The target is a HEPN domain-containing protein from Actinomycetes.

Target sequence: MPVDDLIRRVAVDRLELSATHLSAADHLLRESRFRMCVGRFYYAMYHVARAAAFVAFRGDDYERHAVLPQNLPSDLRDVDALSQDLQFARLLRNDADYDPYPASDQVWEADARGLSATASSFCAVVEQFVRSELESGI

Starting nanobody (VHH) binder, numbered sequentially along the chain: QVQLVESGGGLVQAGGSLRLSCVVSGSISDTNVMGWYRQAPGKQRELVAAIRPSDRTIYVDSVKGRFTISKDNAKKTVYLQMNSLKPEDTADYFCNLGEFYSKIGSVWGQGTQVTVSS

In silico complex, binder last:
């Protein structure tokens, strides 16, 4: 398989995985499952960001969670802000995964709703970049 | 117009402590997230710590247990207490104020330099 066809397949698979996480997060949010949806919003952002890195760097997708925000493509609009958003979302997800307190899911509502807006905007912008790169024959 | 002014940076030996302050001029809303970021030479700016609207704090793993973020609403000031400092903490430290959980259109201070000598 030619390298460009492999890059396209992997990038599209990452976009689909991102969309799956985003859909799951939106569903959990509608059910007021706030803590759980934080992780899904982060992974939606993570996978679309890996797709962007993969197409821009021709197969380097920086899979490590801590490294990926520092390696977003420089021609993304507002890339520094997007990098910071991804890094913040990662740490929010770490807190949601590992902090047993507070036990009440309701204290996560503000985090979940705030991240929902950020994740939706992030994924839309980054997916547009990925699709534009794939259309231009990278 | 919101402005952020950082202070408290300086030169310190490894194992020492510093307390950074960020004074906010202007209005702060209940939807603002305030935090500290740092940038080492040749690196991108990275999150260090933040206070969420619920007053809950978040930290990057490399500073957990060593750094504490706090705020004083009456003084419109955010603090970063940095203990057990290491040479790898050397960076410019920036205060940030953003809306919800987005840095697009957020406000940054000018930064304060922290240098940790071995």
């Amino acid at each position: 398989m030619p390298v460009d066809d492999l890059i396209r397949r992997v990038a599209v698979d990452r976009l689909e995985l991102s969309a799956t996480h985003l859909s799951a997060a939106d569903h959990l949010l509608r059910e007021s499952r706030f803590r759980m949806c934080v992780g899904r919003f982060y992974y939606a952002m993570y996978h679309v960001a890996r797709a962007a890195a993969f197409v821009a760097f021709r197969g380097d997708d920086y899979e490590r969670h801590a490294v990926l925000p520092q390696n977003l493509p420089s021609d993304l609009r507002d890339v520094d802000a997007l990098s910071q958003d991804l890094q913040f979302a990662r740490l929010l997800r770490n807190d949601a995964d590992y902090d047993p307190y507070p036990a009440s899911d309701q204290v996560w509502e503000a985090d979940a709703r705030g991240l929902s807006a950020t994740a939706s905007s992030f994924c839309a912008v980054v997916e547009q970049f990925v699709r534009s790169e794939l259309e231009s024959g990278i | 117009q919101v402005q952020l002014v950082e202070s408290g940076g300086g030169l310190v030996q490894a194992g020492g402590s510093l307390r950074l302050s960020c004074v906010v001029s202007g209005s702060i809303s209940d939807t603002n997230v305030m935090g500290w970021y740092r940038q080492a030479p040749g690196k991108q700016r990275e999150l260090v710590a933040a206070i969420r609207p619920s007053d809950r704090t978040i930290y990057v793993d490399s500073v957990k247990g060593r750094f504490t973020i706090s705020k004083d609403n009456a003084k419109k000031t955010v603090y970063l207490q940095m203990n057990s400092l290491k040479p790898e903490d050397t960076a410019d430290y920036f205060c940030n104020l953003g809306e919800f959980y987005s840095k697009i259109g957020s406000v940054w201070g000018q930064g304060t330099q922290v240098t940790v000598s071995s």

All structures and outcomes described here are a model's predictions and have not been verified by experiment.

Is complex formation favoured or disfavoured by changing the binder's R to Y at position 52? In CDR2, R52 forms salt bridges with the target's D95 and D111.

Result: Strongly disfavoured, the model predicts, so the starting design remains the current lead. The variant cannot be placed reliably on the target, so its contacts are unknown. Neutral tyrosine probably cannot replace a positive charge between two aspartates.

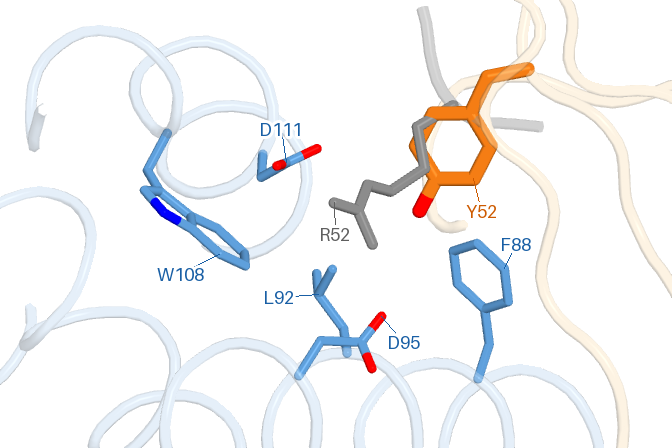
R to Y at position 52 near target D95 and D111, with the old side chain gray, the new one orange and target residues blue. Throughout, dashed lines are the polar contacts of just the one model drawn; a bond that most other predictions lack is treated as absent in the text.

Do R to S at position 56 and I to V at position 58, both in CDR2, give the target a stronger partner? R56 pairs with target D111, hydrogen-bonds to the V107 backbone and rests against P102 and W108. I58 lies on target F88, L91 and L92.

Result: No, a weaker one is predicted, and both changes are dropped. S56 makes no lasting contact, and V58 reaches only target L91. Binder R52 and P53 gain contacts with target W108 and A110, respectively. The shorter side chains probably cover too little surface, though either could be responsible.

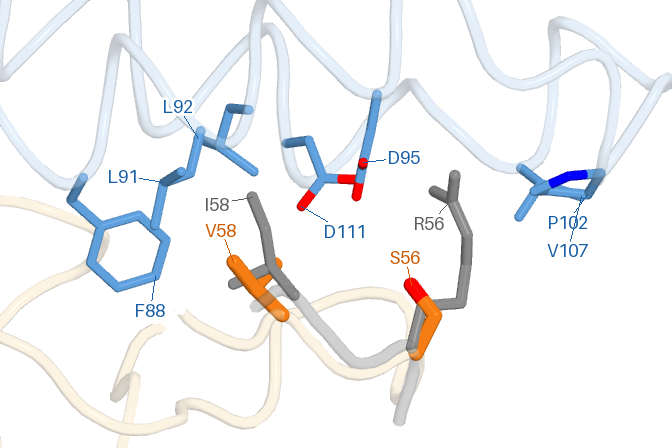
R to S at position 56 and I to V at position 58, near target F88, L91, L92 and D111.

Does R to I at position 56 enhance binding? The arginine again starts out touching target P102, V107, W108 and D111.

Result: No, predicted binding is essentially unaltered, and the current lead stays. I56 touches only target P102, while binder R52 and P53 again pick up target W108 and A110. The salt bridge at 56 seems dispensable here, perhaps because this packing compensates.

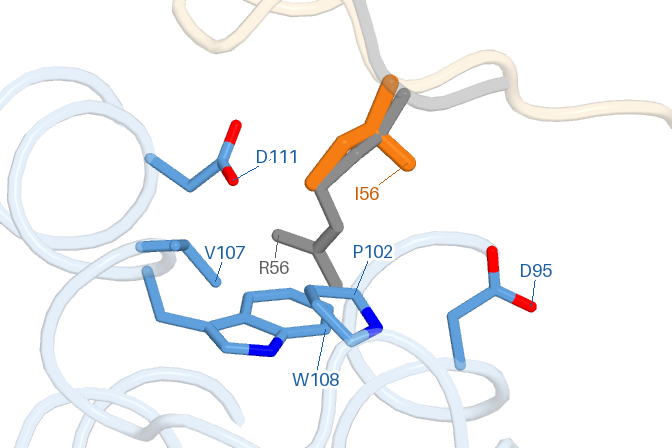
R to I at position 56, near target P102, V107, W108 and D111.

What consequence does K to T at position 103 have for binding? This CDR3 lysine leans on target A81, and its backbone hydrogen-bonds to D85.

Result: Predicted binding becomes stronger, and this variant becomes the current lead. T103 keeps the backbone bond and adds hydrogen bonds to target Q84 and D85. Binder S102 also bonds to D85, although R56 loses its bond to target V107. A short hydroxyl side chain appears to suit this polar stretch of helix better than a long, flexible lysine.

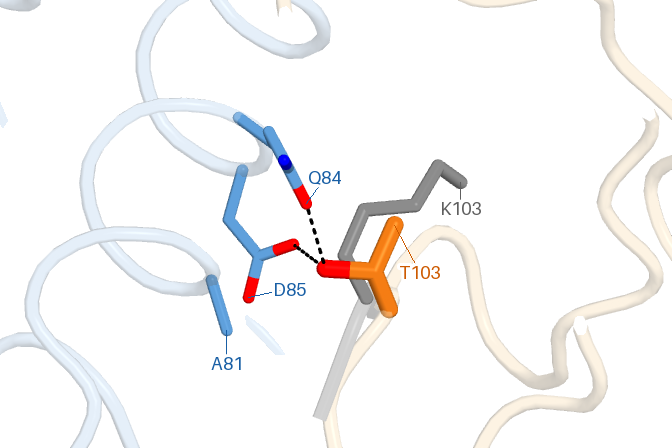
K to T at position 103, beside target A81, Q84 and D85.

Do R to Y at position 56 and S to D at position 102 compromise recognition of the target? R56 contacts target V107, W108 and D111. S102, in CDR3, hydrogen-bonds to target D85 and touches T118.

Result: Yes, predicted recognition is severely compromised, and neither change is kept. Y56 rests on target P102 and V107 without a salt bridge. D102 puts a negative charge beside target D85, and binder T103 loses its bond to Q84. Repulsion is a plausible cause, but this variant cannot separate the two changes.

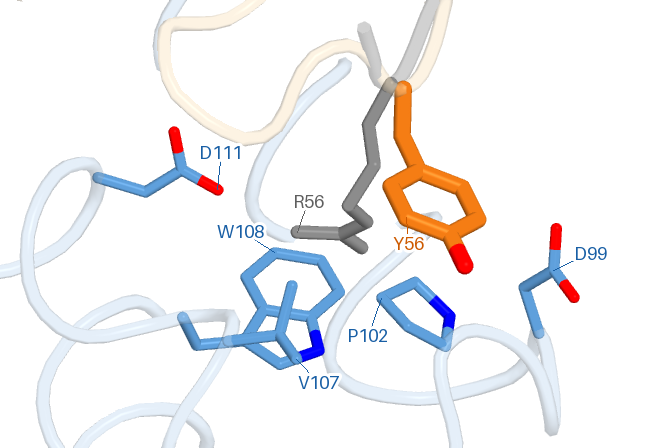
R to Y at position 56, near target P102, V107, W108 and D111.

Is complex formation favoured or disfavoured by Y to I at position 101? This CDR3 tyrosine touches target F88, L92, D111 and G114. It hydrogen-bonds to D111 and, through its backbone, to T118.

Result: Neither; predicted formation is about the same, so tyrosine stays. I101 sits against target F88, A89 and T118 without either hydrogen bond, and binder T103 loses a bond to D85. Nonpolar contact around F88 may be enough to offset these losses.

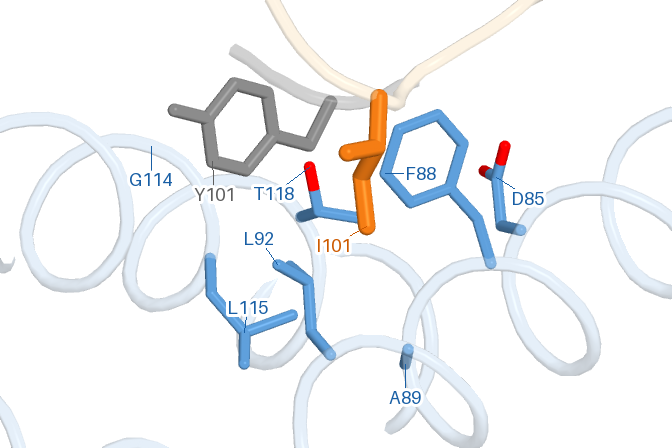
Y to I at position 101, near target F88, A89 and T118.

Does Y to R at position 101 give the target a stronger partner? The tyrosine being replaced spans target F88, L92 and G114 and bonds to D111 and T118.

Result: No, the model expects a weaker one, and the change is discarded. R101 keeps the backbone bond to target T118 and touches G114 and A117, but forms no salt bridge with D111. Binder F100 takes over contact with F88, L92 and D111, while binder A50 loses F88. A charged side chain seems poorly suited to this largely nonpolar spot.

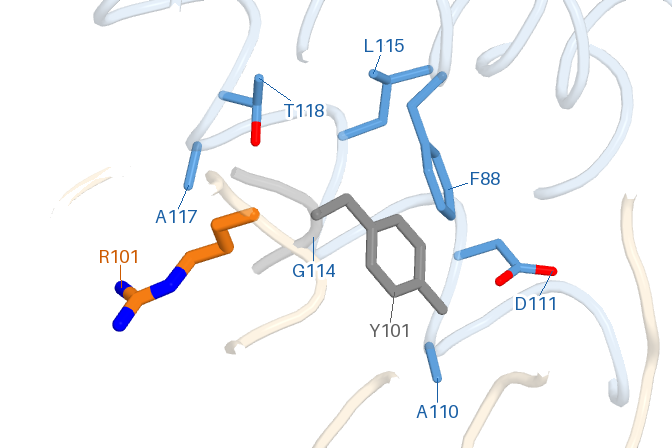
Y to R at position 101, near target F88, G114, A117 and T118.

Does S to D at position 102, on its own, enhance binding? The serine hydrogen-bonds to target D85 and touches T118.

Result: No, it sharply reduces predicted binding, and serine stays. D102 again sits close to target D85, probably replacing a hydrogen bond with repulsion between carboxylates. This change alone could account for the earlier large loss when it accompanied tyrosine at 56.

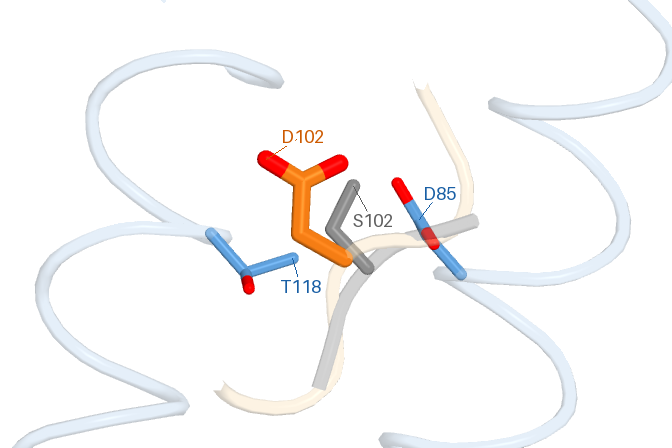
S to D at position 102, beside target D85 and T118.

What consequence do A to I at position 50 and Y to V at position 59 have for binding? Both are in CDR2, where A50 sits against target F88 and Y59 only grazes L91.

Result: Binding becomes weaker in the model, and the current lead is retained. I50 still meets target F88, but binder V33, in CDR1, no longer does, and V59 has no stable contact. The larger isoleucine may crowd the space around F88, although the change at 59 could also contribute.

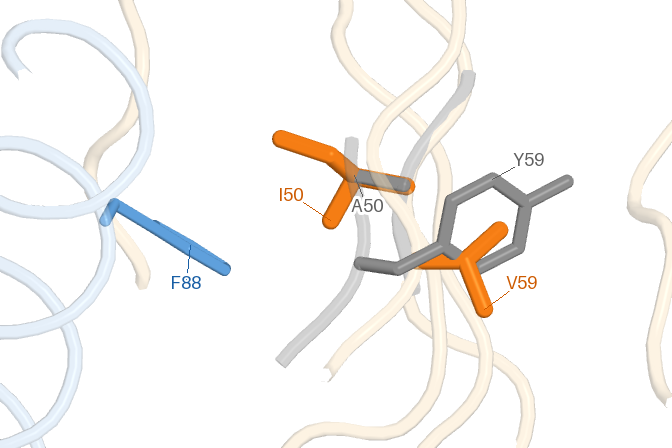
A to I at position 50 and Y to V at position 59, with target F88.

Do I to L at position 58 and S to T at position 102 compromise recognition? In the current lead, I58 touches target L91 and L92, while S102 bonds to D85 and touches T118.

Result: No, predicted recognition improves, and both changes enter the current lead. L58 contacts target F88, L92 and D95. T102 preserves the hydrogen bond to D85, though binder T103 loses one to that residue. Leucine may fit the helix face better while threonine retains a useful hydroxyl, but neither can be credited alone.

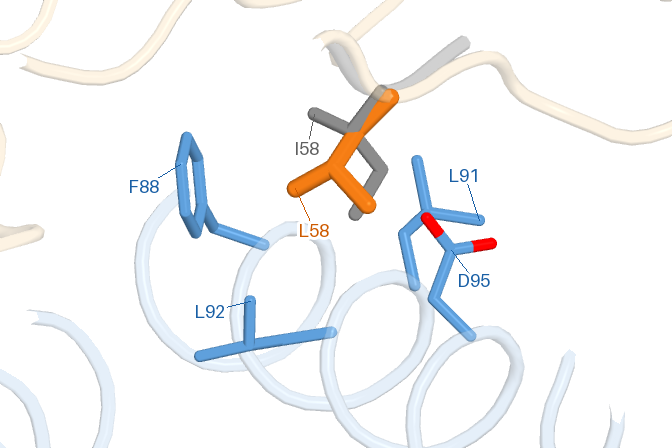
I to L at position 58, against target F88, L91, L92 and D95.

Is complex formation favoured or disfavoured by T to P at position 103? T103 touches and hydrogen-bonds to target Q84, and its backbone bonds to D85.

Result: Disfavoured, according to the prediction, so threonine stays. P103 rests on target A81 and Q84 without hydrogen bonds. Binder F100 loses its backbone bond to target T118, although framework R45 gains one to Q87. Proline has neither a hydroxyl nor a backbone NH to donate, which likely explains the loss.

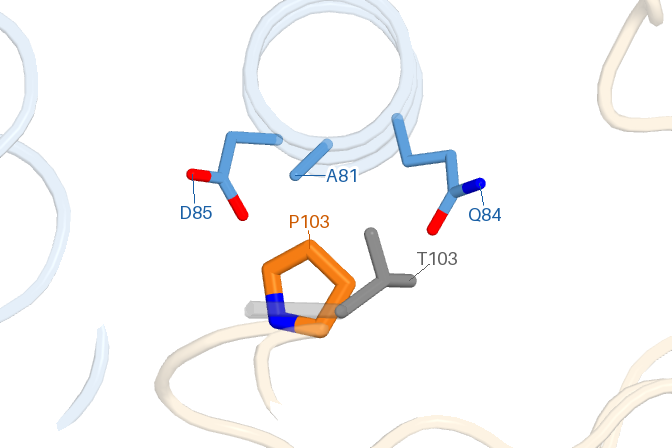
T to P at position 103, beside target A81, Q84 and D85.

Do R to W at position 56 and F to H at position 100 give the target a stronger partner? R56 touches target W108 and pairs with D111. F100, in CDR3, touches target G114 and makes a backbone bond to T118.

Result: No, a weaker one is expected, and neither change is carried forward. W56 trades the salt bridge for packing on target A103, V107 and W108. H100 keeps the phenylalanine's contacts and adds A117. Since isoleucine at 56 also gave up the salt bridge at no evident cost, the contacts offer no clear explanation.

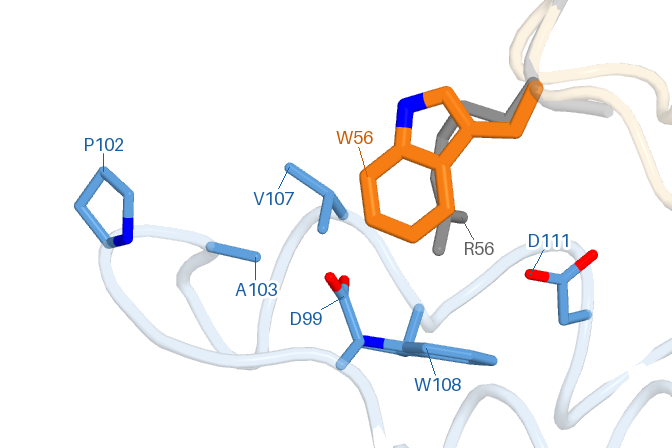
R to W at position 56, near target A103, V107, W108 and D111.

Does the variant with T to S at position 102 and T to P at position 103 enhance binding? Both threonines hydrogen-bond to target D85, T103 through its backbone, and T103 also bonds to Q84.

Result: No, it reduces predicted binding, and both threonines remain. S102 merely brushes target T118, and P103 lies against A81 and D85. Binder F100 gains target A110 and D111 but loses its bond to T118. The missing hydrogen bonds probably matter, and proline alone has already proved unfavourable in the model.

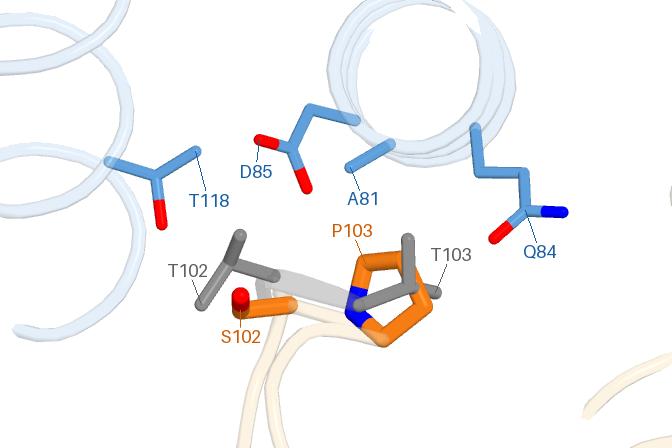
T to S at position 102 and T to P at position 103, near target A81, Q84, D85 and T118.

What consequence do R to K at position 52 and Y to H at position 101 have for binding? R52 forms a salt bridge with target D111. Y101 touches target F88, G114 and L115 and bonds to D111 and T118.

Result: Computed binding becomes weaker, and the current lead is unchanged. K52 preserves the salt bridge. H101 still touches target F88 and G114, bonds to D111 and adds L92, but loses L115 and the backbone bond to T118. With so much retained, the contacts do not show which change is costly.

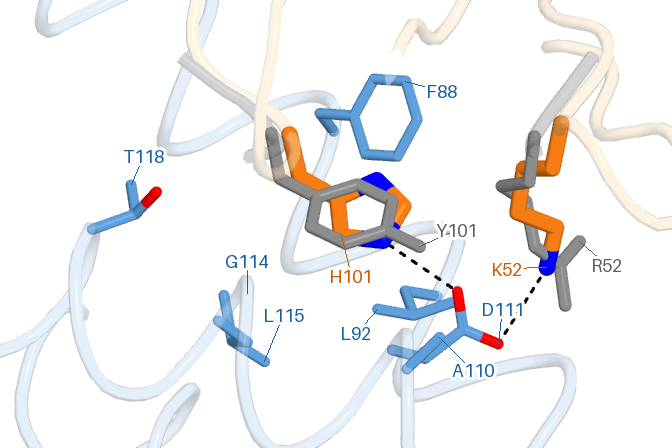
R to K at position 52 and Y to H at position 101, near target F88, D111 and T118.

Does F to G at position 100 compromise recognition? The phenylalanine rests on target G114, and its backbone bonds to T118.

Result: No, recognition is predicted to improve, and this variant becomes the current lead. G100 has no persistent contact of its own. Elsewhere in the binder, R52 gains target L92, R56 gains a salt bridge with D95, and T103 regains its hydrogen bond to D85. Removing the ring and freeing the backbone may let the neighbouring residues settle more closely.

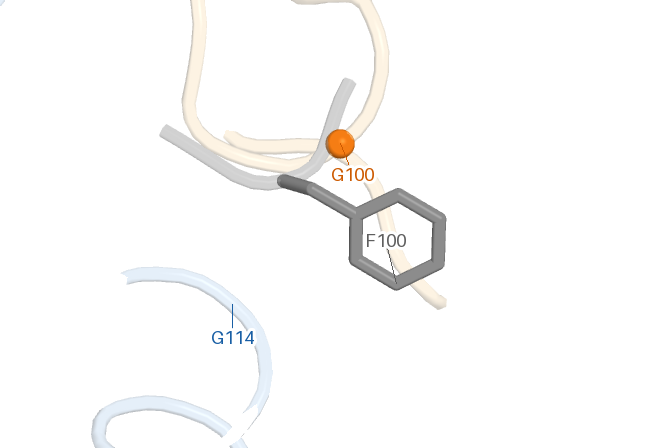
F to G at position 100, near target G114.

The best design overall carries I to L at position 58, F to G at position 100, S to T at position 102 and K to T at position 103. Its predicted binding is far better than the starting design's, and its interface is modelled with confidence.

Final sequence: QVQLVESGGGLVQAGGSLRLSCVVSGSISDTNVMGWYRQAPGKQRELVAAIRPSDRTLYVDSVKGRFTISKDNAKKTVYLQMNSLKPEDTADYFCNLGEGYTTIGSVWGQGTQVTVSS

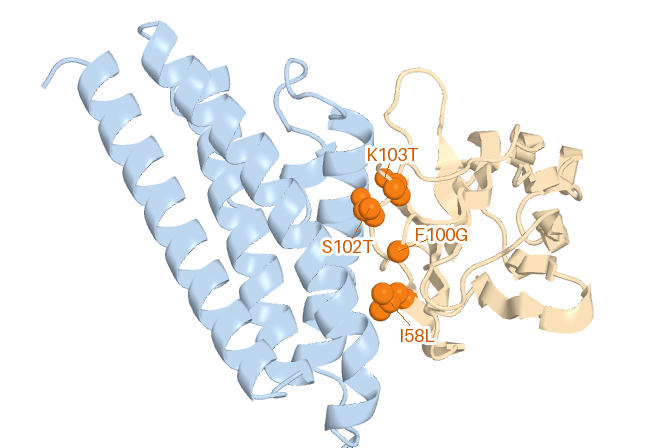
The whole final complex, with the target pale blue, the binder pale orange and side chains that differ from the start as orange spheres.

The predictions favour a binder that covers the target's nonpolar F88, L91 and L92 and meets the aspartates on either side. Binder V33, L47, A50, L58 and Y101 surround F88. Position 101 accepts tyrosine or isoleucine, and leucine at 58 belongs to a favoured pair of changes. Framework Y37 and W108 rest on target Q84.

On one side, target D95 and D111 favour arginine at binder position 52. R56 joins it, though isoleucine is tolerated there. On the other, target Q84 and D85 favour small hydrogen-bond donors, with threonine at binder positions 102 and 103. Position 100 does better as glycine than phenylalanine, despite giving up direct contact.

Above all, the predictions argue against tyrosine at binder position 52 and a negative charge at 102. Arginine at 101 and proline at 103 are also disfavoured. Extra bulk at 50 and shorter side chains at 56 and 58 look unpromising, but that evidence comes only from combined changes.